Substitutions in a minibinder against a Gcp-like protein

The target was a Gcp-like domain-containing protein from the Patescibacteria group, possibly just one domain of it. Its site was a largely helical, hydrophobic surface bordered by basic side chains.

Target sequence: MEKNYLFLNTVNKDFPSFIIFNARGDFLFSEKFIPKQENIIEKLKTFFKKSKIKKEGISAILAIEGPGSFSGSRAGVTLANSFNFLFNTPVLGIKDSGDPVKKQIDKNMDKLKKIKASSTAKVYYKYPPNVT

Starting binder, 93 residues: MKLSEEEKKELEKMYKKFEKKAKKLFKKFEKKGGSKEDAVEAAEDLAFALLELAFKVWTLHLDKEEAAKIVRAAKKLAEKLFKYMVKEVEEKE

Modelled complex:
């Protein structure tokens, strides 16, 4: 059975916001959107519908933790961890290395295949968290 | 940490909004004929409604355990409605 993975990015404006990729790191479907105050959950739902890949087919999530603005880093981590809490999908959080997104995905593929359902992401703040 | 009265009211409002949406999705499933395809669609919409609730609750930066109680309650309701959908599909086969 082919396993698929979800990349979540609310931090780096140069990367797609969502990518579904397979165990070889091949992009199956991706979407970049202009950030707004609108419902990121509705955008994710539409993304899955367009991809024709069901959320149950996602074996793990790779989430960008930062560095970046507090609100940008928090949104993606919260989304990934909500997904984990509800559906037991393992989450691997990474810091954006500045490398191309494909390279960052490939670098973390072996770890993604091994993480447990208890694995979650943590917000990486560029600034102190006392503003939250 | 304890929740303020304002925080309690906000969580209750969010749960009730989810509950209302979940029951509407179940009723829509039944009105469409309650087929297997209708159940799959309703279950997907319900899962994303649940995800939306969890996302909003966790963005409120509340006590983790109190917030988890609301999300768990919503998850239980969603699971119950899904079980009813499956049962109705099986009864029509």
């Amino acid at each position: 059975m082919e396993k698929n993975y979800l990349f979540l990015n609310t931090v780096n404006k140069d990367f797609p916001s969502f990518i579904i990729f397979n165990a070889r790191g091949d992009f199956l479907f991706s979407e970049k959107f202009i950030p707004k105050q609108e419902n990121i959950i509705e955008k994710l739902k539409t993304f899955f519908k367009k991809s024709k890949i069901k959320k149950e087919g996602i074996s793990a999530i790779l989430a960008i933790e930062g560095p970046g603005s507090f609100s940008g880093s928090r949104a993606g981590v919260t989304l990934a961890n909500s997904f984990n809490f509800l559906f037991n999908t393992p989450v691997l959080g990474i810091k954006d290395s500045g490398d191309p997104v494909k390279k960052q995905i490939d670098k973390n593929m072996d770890k993604l295949k091994k993480i447990k359902a208890s694995s979650t992401a943590k917000v990486y703040y560029k600034y102190p968290p006392n503003v939250t | 940490m304890k929740l303020s009265e304002e925080e309690k009211k906000e969580l209750e409002k969010m749960y009730k909004k989810f509950e209302k949406k979940a029951k509407k999705l179940f009723k829509k499933f039944e009105k469409k004929g309650g087929s297997k395809e209708d159940a799959v669609e309703a279950a997907e919409d319900l899962a994303f409604a649940l995800l939306e609730l969890a996302f909003k609750v966790w963005t409120l930066h509340l006590d983790k355990e109190e917030a988890a109680k609301i999300v768990r309650a919503a998850k239980k309701l969603a699971e119950k409605l899904f079980k009813y959908m499956v049962k109705e599909v099986e009864e029509k086969e």

The binder initially presented mainly its second helix, with help from the following loop and third helix. All structures and binding changes described here came from computation, not from the laboratory. Each step made substitutions in the binder that ranked best so far, called the incumbent.

Step 1. After changing alanine 54 to phenylalanine, arginine 72 to leucine and lysine 75 to valine, predicted affinity was lower. The new ring reached target Ser82 and Phe85 instead of Leu86. Binder Leu72 lost Phe85, Val75 lost the hydrogen bond to the Leu86 backbone, and Leu50 also left Leu86. Loosening around that target leucine may have outweighed the added packing.

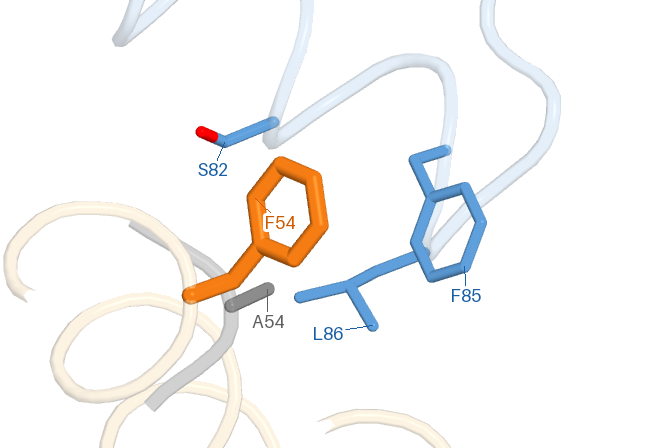
Alanine 54 to phenylalanine beside target Ser82, Phe85 and Leu86, with the old side chain gray, the new one orange and target residues blue. The close-ups each come from a single predicted structure, whose polar contacts are dashed; a bond that most other predictions lack is treated as absent in the text.

Step 2. Changing glutamate 52 to aspartate, alanine 54 to glutamate and arginine 72 to methionine seemingly gave much lower modelled affinity. No reliable bound arrangement emerged. Binder Ala54 had rested against target Leu86, so a charge in that oily spot was one possible cause.

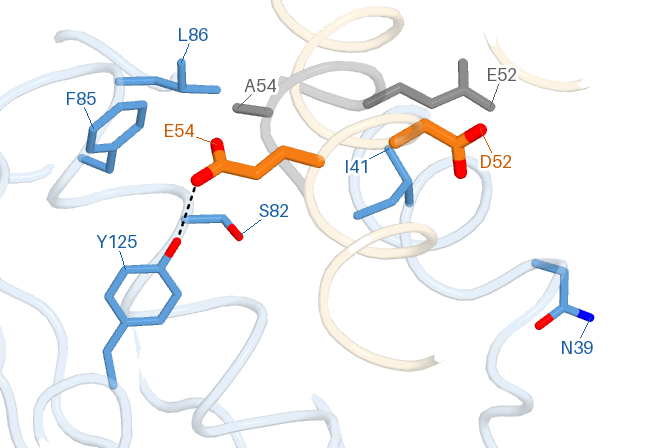
Alanine 54 to glutamate and glutamate 52 to aspartate near target Ile41, Ser82, Phe85 and Leu86.

Step 3. By changing alanine 47 and leucine 50 to tryptophan and histidine 61 to serine, this step severely undermined the predicted interaction. The binder could not be placed confidently. Position 47 had met target Lys55 and Phe87, and position 50 Leu86, perhaps with too little room for bulky rings.

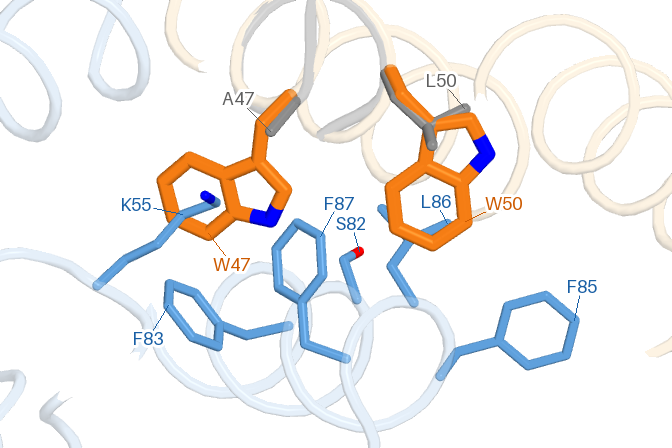
Alanine 47 and leucine 50 to tryptophan, overlaid on the incumbent's pose near target Lys55, Leu86 and Phe87.

Step 4. With leucine 51 changed to threonine, phenylalanine 55 to methionine and arginine 72 to glutamate, the design was expected to be a far inferior binder. Binder Thr51 kept target Ile41 and Phe83 but lost Leu79, Ser82 and Leu86. Met55 lost target Ala75, and Glu72 only grazed Phe85. New contacts with target Ile41 and Gln37 apparently could not offset the thinner hydrophobic packing.

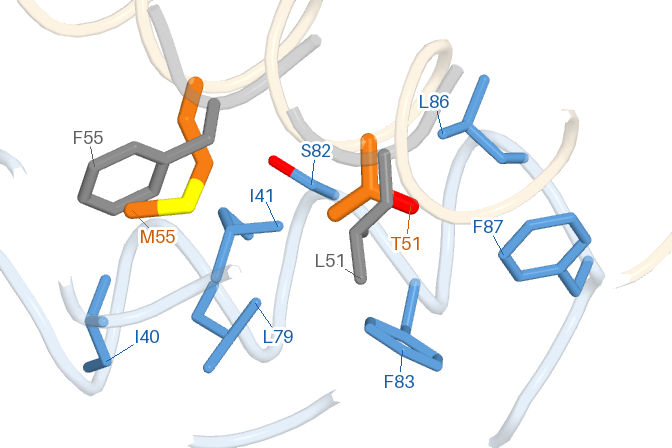
Phenylalanine 55 to methionine and leucine 51 to threonine among target Ile40, Ile41, Leu79 and Phe83.

Step 5. After changing alanine 54 to tyrosine, leucine 60 to threonine and histidine 61 to glutamine, computed affinity fell. Binder Gln61 retained target Arg74, while Thr60 lost a marginal contact there. Tyr54 kept target Leu86 and added Phe85, but binder Trp58 and Arg72 both left Phe85, suggesting that the tyrosine displaced existing packing.

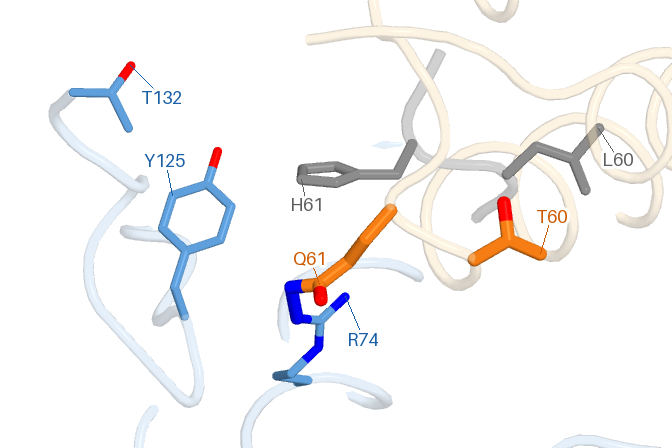
Histidine 61 to glutamine and leucine 60 to threonine near target Arg74, Tyr125 and Thr132.

Step 6. The variant changing glutamate 52 to phenylalanine, histidine 61 to aspartate and lysine 75 to arginine appeared to have far lower predicted affinity than the incumbent. The original residues had contacted target Ile41, Arg74 and Leu86, respectively. Without a credible model of the complex, the cause remained unclear.

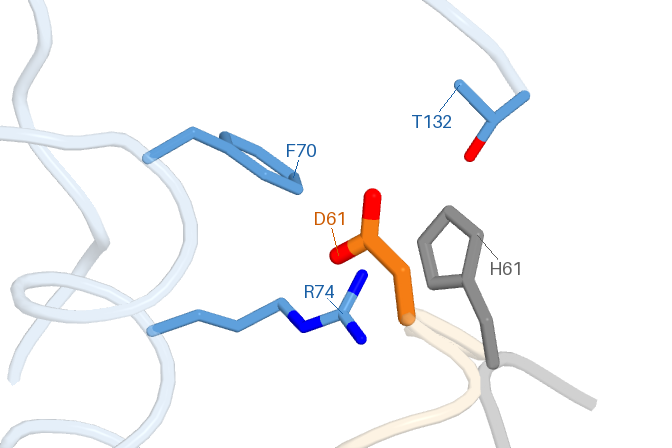
Histidine 61 to aspartate near target Phe70, Arg74 and Thr132.

Step 7. Changing arginine 72 to glutamine left the modelled interaction essentially undisturbed. The arginine had packed against target Phe85, which glutamine merely brushed, so that contact probably contributed little. The incumbent kept its place.

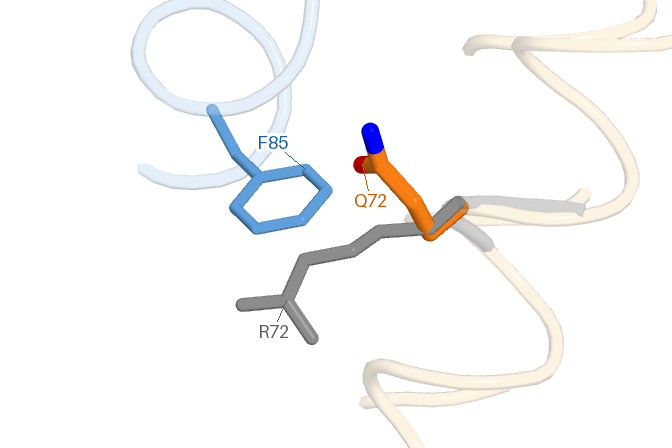
Arginine 72 to glutamine beside target Phe85.

Step 8. With tryptophan 58 changed to phenylalanine, the design was predicted to be a far superior binder. The smaller ring kept target Phe85 and added Ser82, while binder Ala68 also reached Phe85. A more compact aromatic plausibly let both helices settle around that target ring. This variant became the incumbent.

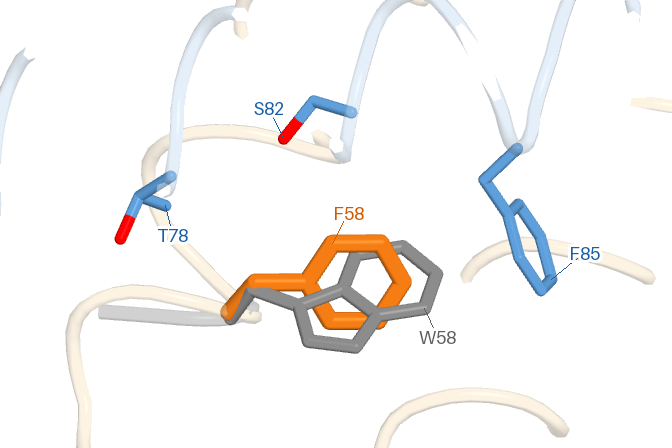
Tryptophan 58 to phenylalanine beside target Thr78, Ser82 and Phe85.

Step 9. After changing alanine 47 to aspartate, phenylalanine 58 back to tryptophan and leucine 62 to proline, predicted affinity was lower. Binder Asp47 gained a salt bridge to target Lys55, though close to the like-charged Glu56, and Pro62 skimmed Arg74. Binder His61 lost Arg74, Ala68 lost Phe85, and Lys75 lost its hydrogen bond to Leu86. Trp58 still touched target Ser82 and Phe85, so reaching Ser82 was probably not the whole explanation for phenylalanine's advantage.

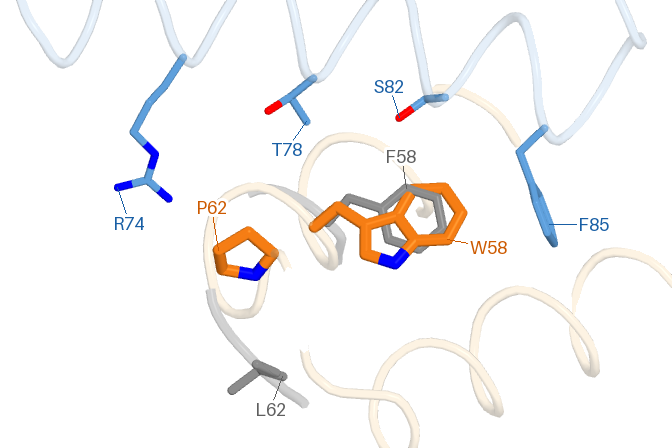
Phenylalanine 58 to tryptophan and leucine 62 to proline near target Arg74, Ser82 and Phe85.

Step 10. Changing glutamate 44 to asparagine, phenylalanine 55 to serine and alanine 68 to tryptophan seemingly cut computed affinity sharply. Binder Phe55 had lain against target Gln37, Ile40, Ile41, Ala75, Thr78 and Leu79; serine scarcely reached this surface and probably left a cavity. Binder Asn44 traded a salt bridge with target Lys54 for a hydrogen bond to Lys55. Trp68 kept target Phe85, but binder Arg72 lost it, and Lys75 stopped packing against Leu86.

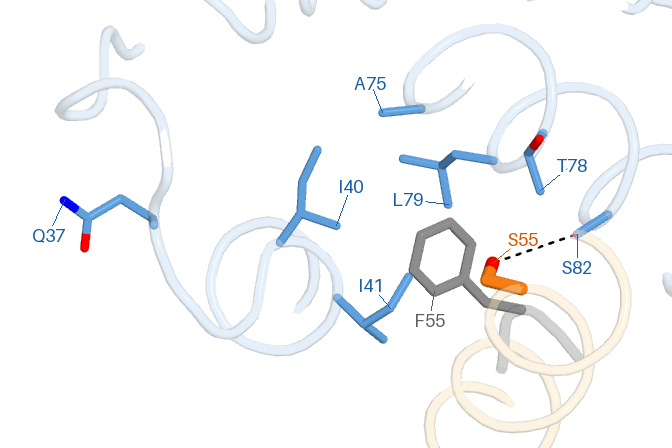
Phenylalanine 55 to serine among target Ile40, Ile41, Thr78 and Leu79.

Step 11. Changing phenylalanine 48 to glycine, leucine 51 to glutamate and arginine 72 to methionine badly undermined the predicted interaction, leaving no dependable placement. Glycine removed a ring that had met target Leu44, Lys45, Phe48 and Lys55, while glutamate brought charge to a largely nonpolar pocket. Either could plausibly have been disruptive.

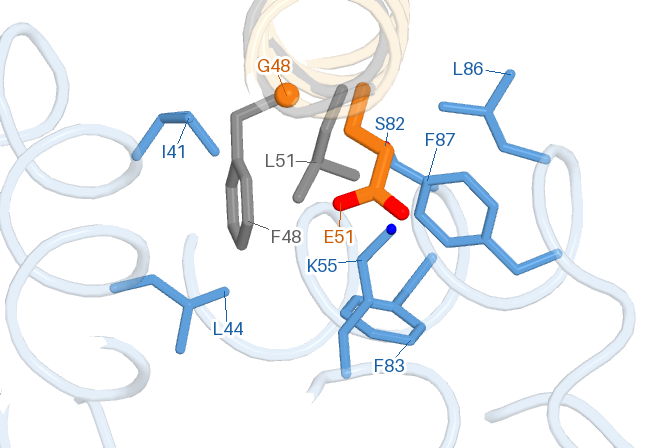
Leucine 51 to glutamate and phenylalanine 48 to glycine, overlaid on the incumbent's pose near target Ile41, Leu44 and Phe83.

Step 12. With aspartate 45 changed to proline, leucine 51 to histidine and phenylalanine 55 to tyrosine, the design was expected to bind far more weakly. Its position on the target was uncertain. Proline removed the charge that paired with target Lys45 and may have distorted the helix, while the other substitutions added polar groups to hydrophobic contacts.

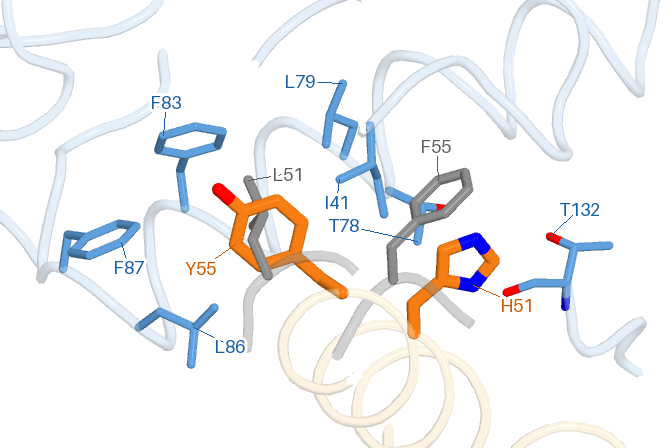
Phenylalanine 55 to tyrosine and leucine 51 to histidine near target Ile41, Leu79 and Phe83.

Step 13. After changing alanine 47 to aspartate, glutamate 52 to aspartate and threonine 59 to serine, predicted affinity was higher. Binder Asp47 kept its packing against target Lys55 and Phe87 and added a salt bridge to Lys55, despite nearby Glu56. Asp52 still met target Ile41. Ser59 gave up a backbone hydrogen bond with target Arg74, and binder Phe55 left Gln37. The salt bridge may have helped, but it also formed in step 9, and no substitution here was tested alone. All three passed into the new incumbent.

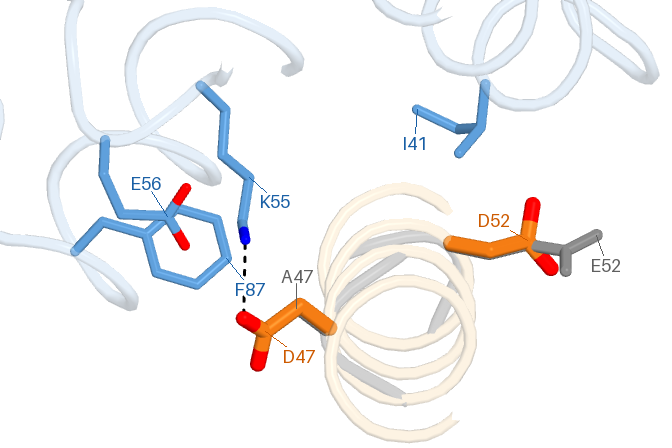
Alanine 47 and glutamate 52 to aspartate near target Ile41, Lys55, Glu56 and Phe87.

Step 14. The leucine 51 to glutamine variant appeared to have much lower modelled affinity than the incumbent, with no trustworthy bound structure. The leucine had nestled among target Ile41, Leu79, Ser82, Phe83 and Leu86. Glutamine is similar in size, so the likely problem was burying its polar amide.

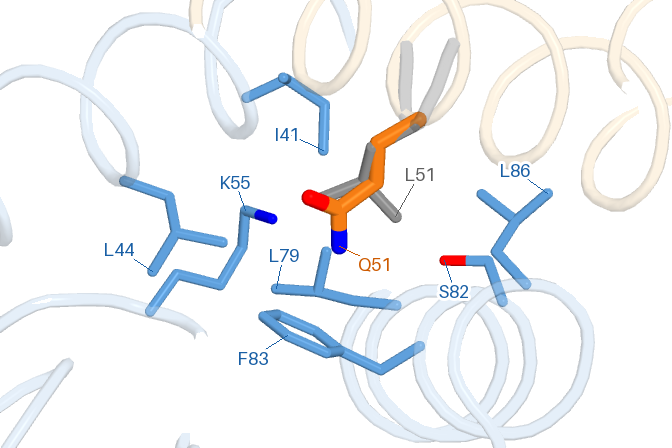
Leucine 51 to glutamine among target Ile41, Leu79, Phe83 and Leu86.

Step 15. Changing phenylalanine 48 to leucine, leucine 51 to lysine and lysine 75 to glutamine greatly weakened the predicted interaction. No convincing complex formed. Burying a charge at binder position 51 was a likely contributor, though the other substitutions clouded the attribution.

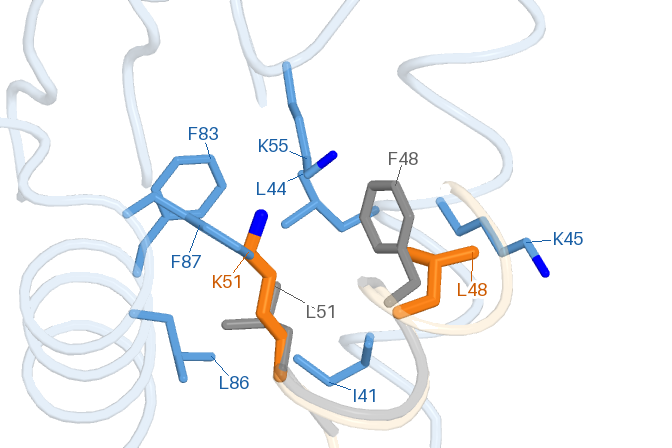
Leucine 51 to lysine and phenylalanine 48 to leucine, overlaid on the incumbent's pose near target Ile41, Leu44 and Phe83.

Step 16. With only phenylalanine 48 changed to leucine, the design was predicted to be a far inferior binder. Leucine kept target Lys45 but lost Leu44, Phe48 and Lys55. Gains at target Lys54 and Gln37 did not compensate. The pocket apparently needed the ring's reach and shape as well as its hydrophobicity.

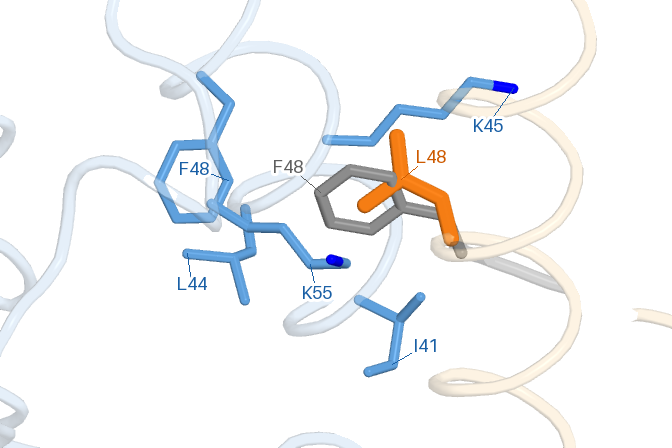
Phenylalanine 48 to leucine beside target Leu44, Lys45, Phe48 and Lys55.

Step 17. After changing glutamate 44 to asparagine, leucine 51 to glutamine and alanine 68 to aspartate, computed affinity was far lower and the binding mode unresolved. Binder Gln51 alone had produced this result in step 14, so little could be learned about removing the salt bridge to target Lys55 or placing a charge beside Phe85.

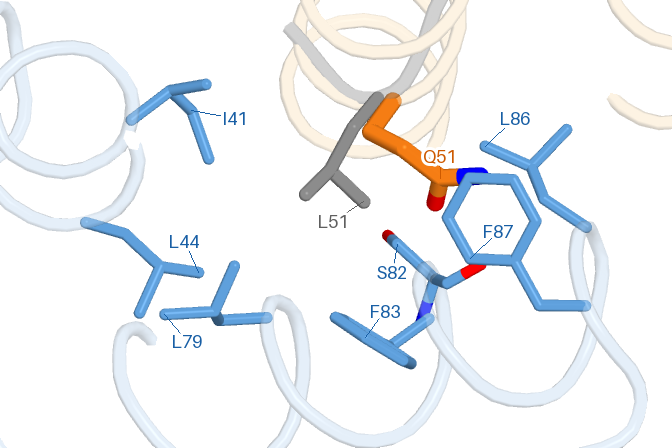
Leucine 51 to glutamine, overlaid on the incumbent's pose among target Ile41, Leu79, Phe83 and Leu86.

Step 18. Changing phenylalanine 48 to tyrosine, serine 59 to tyrosine and lysine 75 to tryptophan seemingly lowered predicted affinity by a wide margin. Binder Tyr48 kept target Lys45 and Lys55 but lost Leu44 and Phe48, perhaps because its hydroxyl resisted burial. Tyr59 gained packing against target Arg74, Ala75 and Thr78, but binder Phe58 left Ser82 and Trp75 lost the hydrogen bond to Leu86.

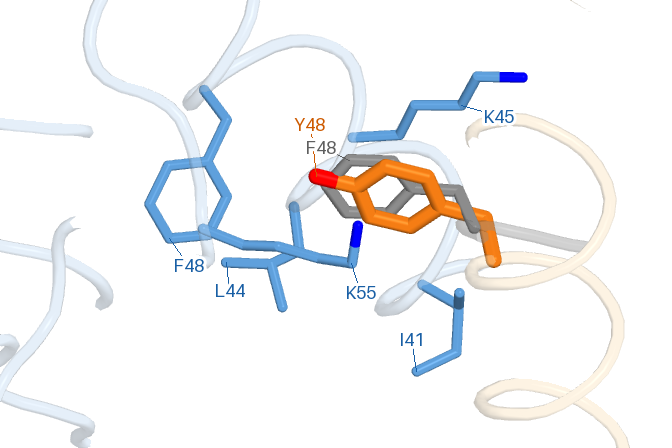
Phenylalanine 48 to tyrosine beside target Leu44, Lys45, Phe48 and Lys55.

The best design came from step 13, carrying Phe58 together with Asp47, Asp52 and Ser59. It had a confidently modelled interface and was predicted to bind far better than the starting design.

Final binder: MKLSEEEKKELEKMYKKFEKKAKKLFKKFEKKGGSKEDAVEAAEDLDFALLDLAFKVFSLHLDKEEAAKIVRAAKKLAEKLFKYMVKEVEEKE

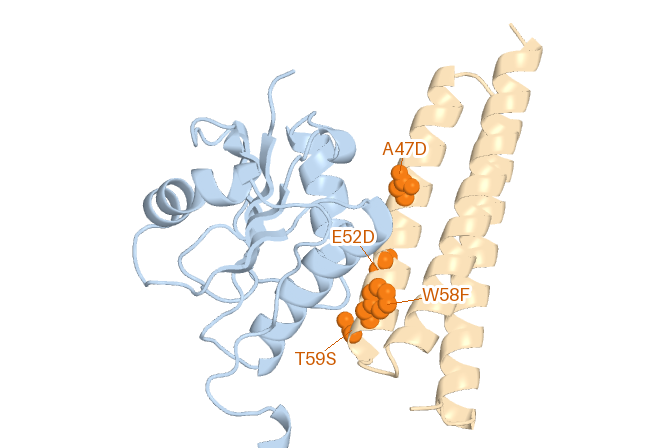
The final complex, with the target pale blue, the binder pale orange and side chains differing from the start as orange spheres.

The predictions favored a hydrophobic stripe along the binder's second helix: Phe48 against target Leu44 and Phe48, Leu51 among Ile41, Leu79, Phe83 and Leu86, and Phe58 against Ser82 and Phe85. Single substitutions supported each of these choices. Binder Phe55, against target Ile40, Ile41 and Leu79, also looked important, although it was never changed alone.

At the edges, the favored design paired binder Glu44 and Asp47 with target Lys55, and Asp45 with Lys45. It kept Ala54 small beside target Leu86, with hydrogen bonds from binder His61 to Arg74 and from Lys75 to the Leu86 backbone. Position 72 tolerated glutamine. The predictions argued against polar or charged residues at position 51, replacing the phenylalanine at 48, and tryptophan at 58. Less directly, they discouraged shrinking position 55 or adding bulk at 47, 50 and 54.